A glutamine on one helix of the target, a DUF4065 domain-containing protein from Synechococcus, marked the spot where the first two binding loops of a nanobody converged. All structures here were modelled, and every effect on binding was a computed judgement of the interface, not a measurement.

The target sequence: MSLMESSAMAVPVLRAGKHLAKMSGWTYSNLEMQKILYISHMVYLGQLHEPLLEGNFEAWDYGPVHPELYHHLSSYGAKSIPESAFENIKDLNKITHSKEMAVLKGVARNFHHPSGPTLIGITHQAKGAWRKRYKPETRGIIISNSDVFEEYEKRYTDQQQQTVRQ

The starting nanobody: EVQLVESGGGLVQPGGSLRLSCAASDYTVSDYDMGWYRQAPGKGREFVAAIFFTGKTRYADSVKGRFTISRDNSKNTVYLQMNSLRAEDTAVYYCAAGLILLVGGPYWGQGTQVTVSS

Numbering ran sequentially along each chain, not by an antibody scheme. The glutamine, target Gln47, formed a hydrogen bond with binder Asp33 in CDR1 and lay against CDR2. The binder's CDR3 covered a largely hydrophobic patch that included target Val43, Val107 and Tyr152. Each candidate was made from the incumbent, the best design so far, and compared with it.

The first candidate, D33G/R58E, was a large predicted regression from the starting design. Glycine could not reproduce the hydrogen bond to target Gln47. In CDR2, binder Arg58 had paired with target Glu153 and rested on Tyr156, so glutamate there risked setting like charges together. The model found no convincing pose, and the damage could not be divided between the edits.

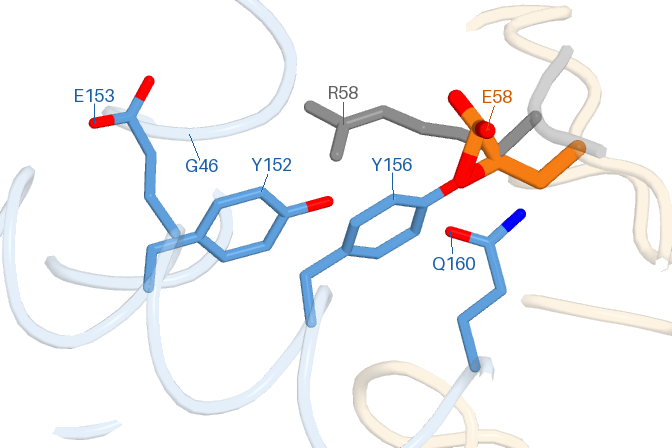
R58E near target Glu153 and Tyr156, with the old side chain gray, the new one orange and target residues blue. Throughout, dashed lines are the polar contacts of just the one model drawn; a bond that most other predictions lack is treated as absent in the text.

D33N/F53T made the binder stick far less tightly in the model. Asparagine kept the shape of Asp33 without its charge, while threonine replaced a CDR2 ring that had lain against target Gln47 and Val103. Again no reliable pose emerged, and either edit could have been responsible.

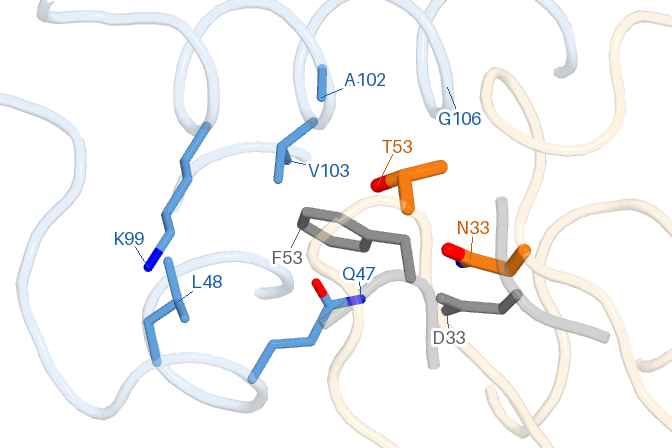
F53T and D33N beside target Gln47, Leu48 and Val103.

When R58F was tried alone, predicted binding dropped steeply. Phenylalanine could in principle have packed on target Tyr156, but it offered no charge to Glu153, and the binder could not be placed with confidence. Together with the glutamate variant, this suggested that the position needed its positive charge.

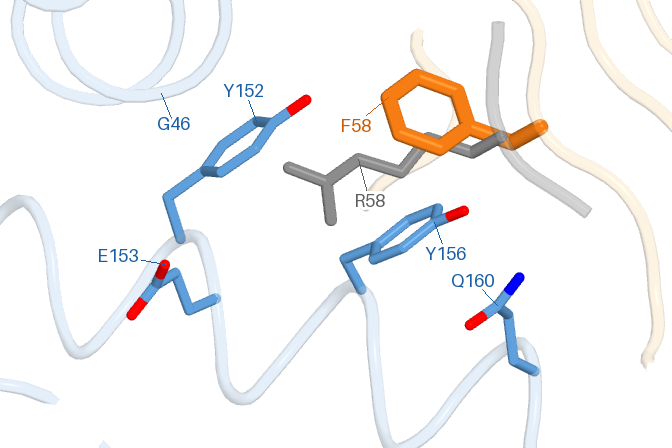
R58F near target Glu153 and Tyr156.

With D33S installed, the nanobody was predicted to be a far inferior binder. Serine was shorter than aspartate and neutral, and the complex lost any well-defined pose. Every candidate lacking Asp33 had now fared badly, which pointed to a need for its carboxylate near target Gln47. The starting design remained the incumbent.

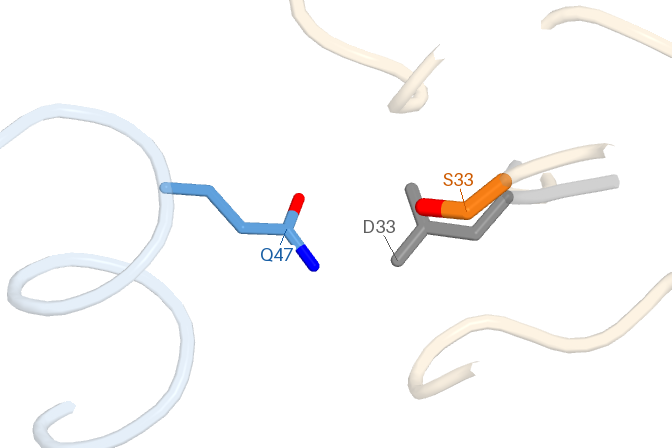
D33S beside target Gln47.

Tighter binding was computed for K56T/L101I. In CDR2, Lys56 had only grazed target Gln47, Leu48 and His49, whereas the shorter threonine formed a hydrogen bond to the backbone of Gln47. In CDR3, isoleucine kept leucine's contacts with target Val43 and Tyr152 but gave up Met42. Binder Arg45, in the framework, also reached target Thr163. The new hydrogen bond was a plausible cause, though the pairing left the credit open. Both edits were carried forward.

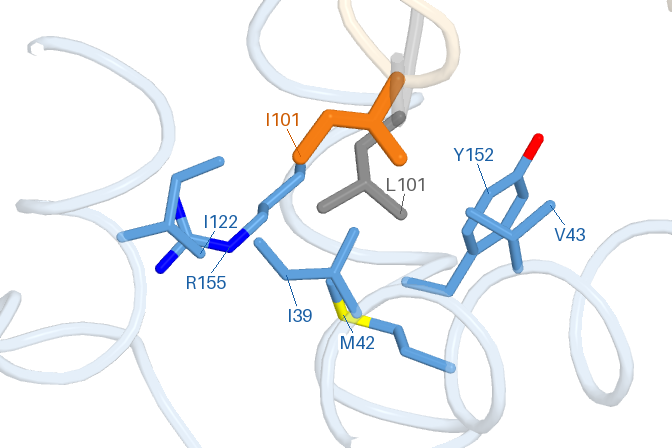
L101I among target Met42, Val43 and Tyr152.

G105L, in CDR3, was a large predicted improvement on the incumbent. Glycine had made no lasting contact, and leucine merely brushed target Thr163, too little to explain the gain. The whole pose shifted, however. Binder Tyr37 settled on target Val164, Ile101 on Tyr156 and Trp108 on Thr163. In exchange, binder Arg45 lost its packing on Thr163, and Arg58 its hydrogen bond to the backbone of target Gly46. Replacing a flexible glycine may have biased the loop toward a better seating. This candidate became the incumbent.

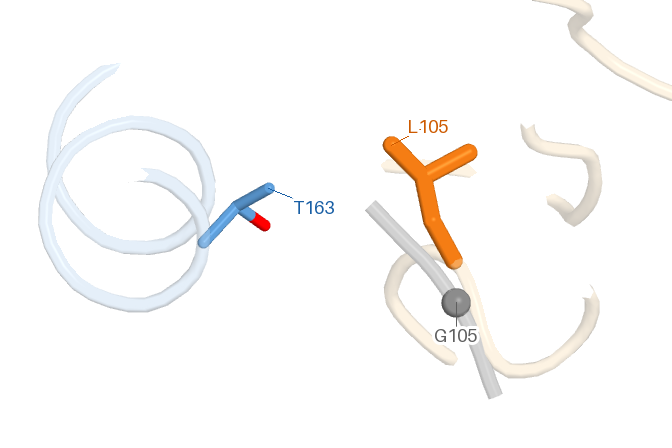
G105L near target Thr163.

T54A left the modelled binder sticking about as tightly as before. Thr54, in CDR2, had hydrogen-bonded to target Gln47 and packed against it and Leu48. Alanine preserved the packing and bonded to Gln47 through its own backbone, so the hydroxyl appeared dispensable. The incumbent stayed.

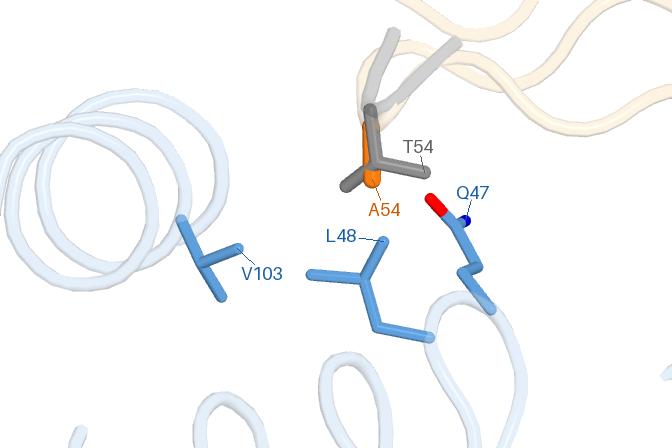
T54A beside target Gln47 and Leu48.

T54V was tried, and predicted binding held steady. Valine, a nonpolar match for threonine's shape, kept the packing on target Gln47 and Leu48 without a hydrogen bond. In CDR3, binder Leu102 gained target Ile39 and binder Val103 gained Asn110, while binder Ile100 left Gln159. A compact fit seemed to matter more than polarity at position 54, and the edit was not retained.

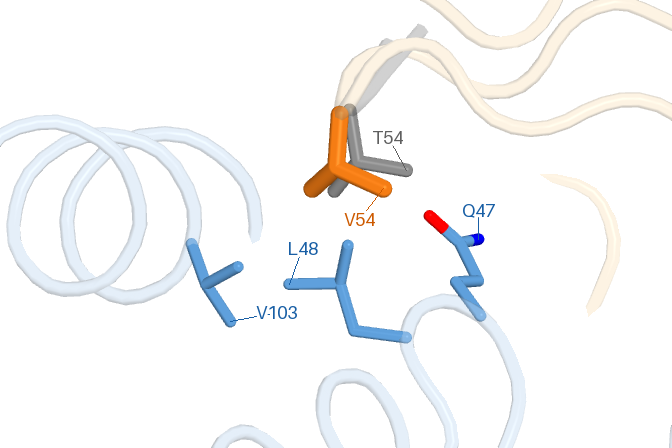
T54V beside target Gln47 and Leu48.

With D31N/T54Y in place, the model indicated a much poorer binder. Asp31, in CDR1, had formed a salt bridge with target Arg109, which neutral asparagine scarcely reached. Tyrosine kept target Leu48 but abandoned Gln47, extending to Lys99 and Val103 and hydrogen-bonding to their backbones. These new contacts evidently did not offset the cost, whether that came from the lost charge, the added bulk or both.

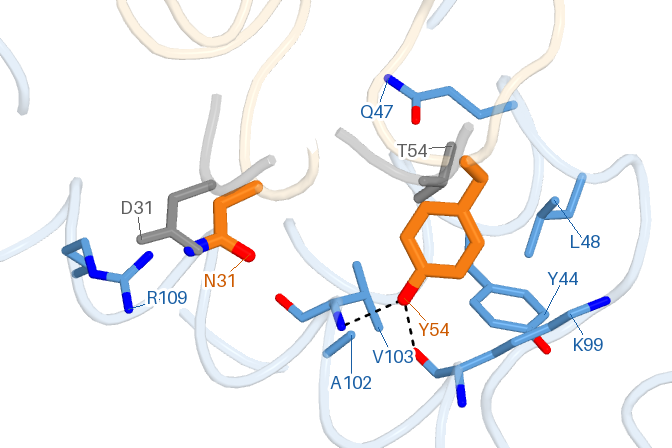
T54Y and D31N with target Gln47, Leu48, Lys99, Val103 and Arg109.

Essentially unaltered binding was computed for P106Q. This CDR3 proline had only skimmed target His113, and glutamine found no stable partner, although binder Leu102 picked up target Ile39. The position appeared peripheral, and proline stayed.

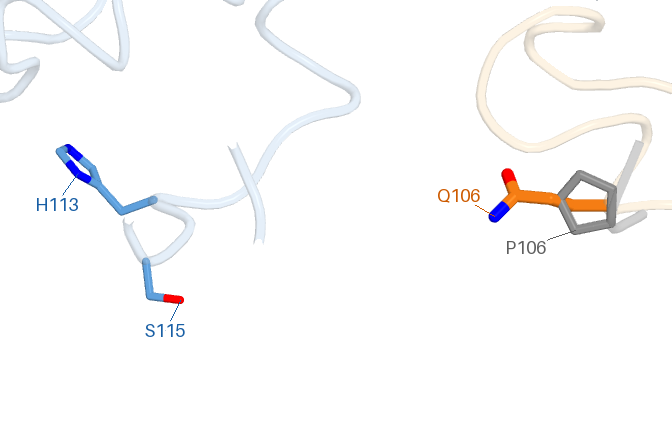
P106Q near target His113 and Ser115.

D31E brought no real predicted change from the incumbent. The longer glutamate kept the packing and salt bridge at target Arg109 and added a bridge to Lys105. Charge pairs on a protein surface often yield little because water competes for them, which may have been the case here. The edit was set aside.

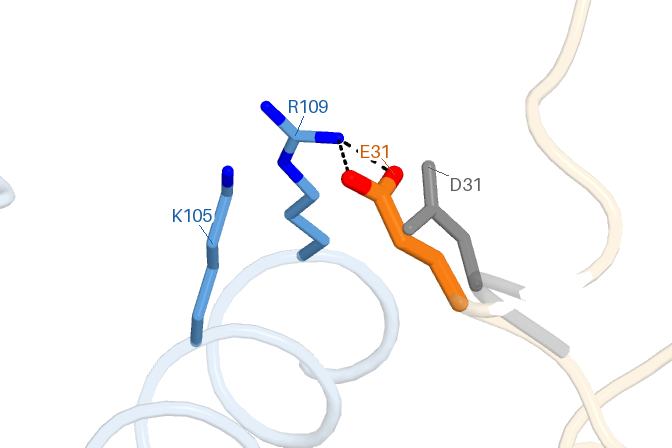
D31E with target Lys105 and Arg109.

D31P likewise left the modelled grip much as it was, and was not kept. Proline still lay against target Arg109 but could form no salt bridge. Charge at binder position 31 therefore seemed optional, making the bulky tyrosine the likelier, though unproven, liability in D31N/T54Y.

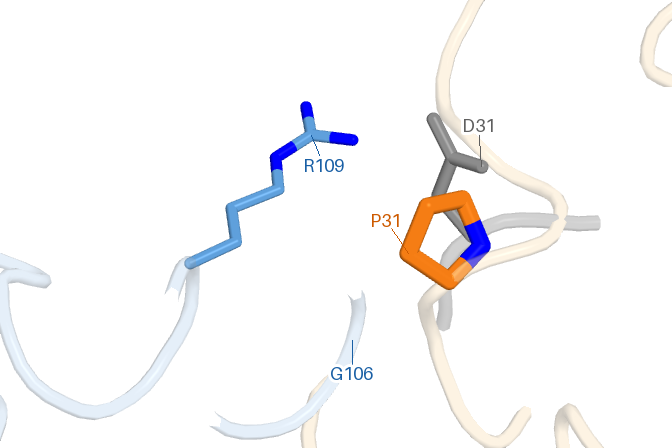
D31P beside target Gly106 and Arg109.

When the reversion I101L was tried, binding stayed about level in the model. Isoleucine had by then been nestling against target Val43, Tyr152, Arg155 and Tyr156, with a backbone hydrogen bond to Arg155. Leucine retained only Tyr156. Binder Arg58 regained the backbone of target Gly46, while binder Asp33 lost its bond to Gln47 and Ile100 its contact with Gln159.

The contacts did not explain why so many losses cost so little, and they showed that the importance of Asp33 might go beyond one hydrogen bond. The result also hinted that K56T had driven the earlier paired gain, although the pose had since changed. Isoleucine remained.

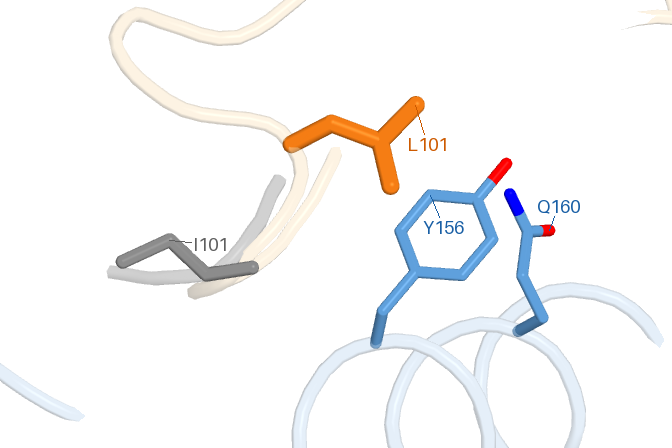
I101L near target Tyr156 and Gln160, with the old binder laid onto the new pose.

With F53L installed, the nanobody was predicted to be a superior binder. Phenylalanine had spread across target Val43, Gln47, Val103 and Gly106, whereas leucine touched only Val103. Nearby, however, binder Asp31 gained packing and a salt bridge with target Lys105, and binder Thr54 added a backbone hydrogen bond to Gln47. A smaller hydrophobic side chain may have let the loops settle more comfortably against the helices. The edit joined the incumbent.

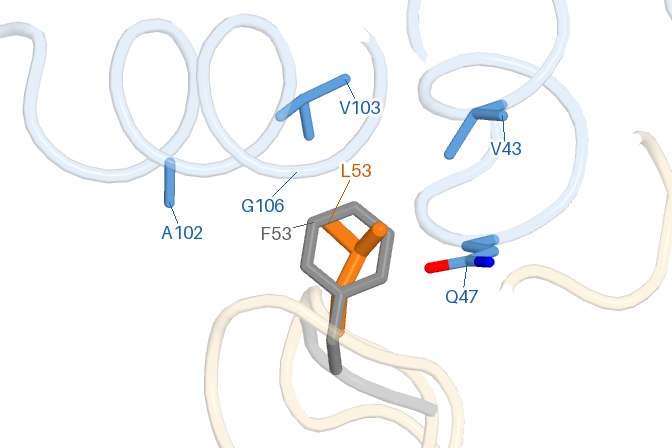
F53L among target Val43, Gln47, Val103 and Gly106.

Roughly unchanged binding was computed for Y32L. The CDR1 tyrosine had rested on target Asn110, which leucine hardly reached, while binder Tyr27 came to lie on target Arg109. The ring appeared replaceable, perhaps because one contact offset the other, and the incumbent stood.

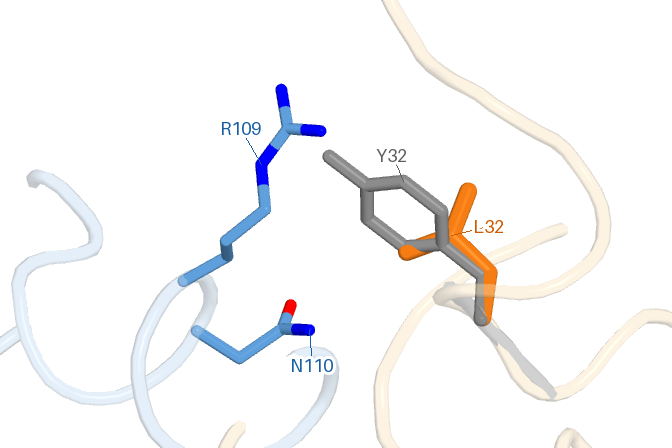
Y32L near target Arg109 and Asn110.

L53P represented no appreciable predicted change from the incumbent and was not adopted. Proline packed on target Ala102 instead of Val103. The bonds to target Gln47 from binder Asp33 and from the backbone of Thr54 both disappeared. Leucine's advantage over phenylalanine therefore probably owed more to reduced bulk than to that backbone bond.

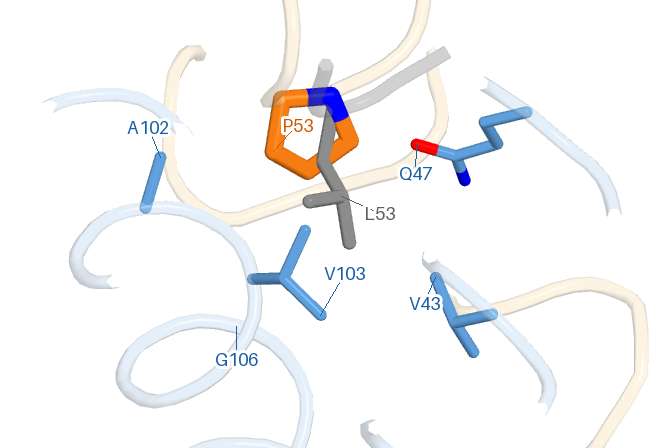
L53P near target Gln47, Ala102 and Val103.

The best design overall carried F53L/K56T/L101I/G105L. It had a confidently modelled interface and was predicted to bind far better than the starting nanobody.

Its sequence: EVQLVESGGGLVQPGGSLRLSCAASDYTVSDYDMGWYRQAPGKGREFVAAIFLTGTTRYADSVKGRFTISRDNSKNTVYLQMNSLRAEDTAVYYCAAGLIILVGLPYWGQGTQVTVSS

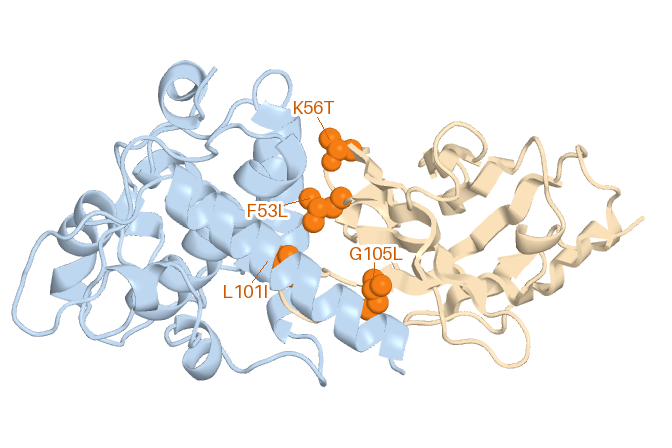
The whole final complex, with the target pale blue, the binder pale orange and the side chains that differed from the start as orange spheres.

The predictions favored a binder that surrounded target Gln47 with compact side chains. These were aspartate at binder position 33, a modest nonpolar residue such as leucine at 53, a small residue at 54, and threonine at 56 to reach the target backbone. They also favored arginine at 58, facing target Glu153 and Tyr156. In CDR3, either isoleucine or leucine served at 101 against target Tyr156. Leucine was strongly preferred to glycine at 105, apparently for its effect on a pose that laid binder Tyr37 and Trp108 on the helix bearing target Thr163 and Val164.

Binder positions 31, 32 and 106 tolerated the single edits tried but offered no predicted gain. The changes to avoid were replacing Asp33 or Arg58 and, more tentatively, crowding positions 53 and 54 with aromatic rings.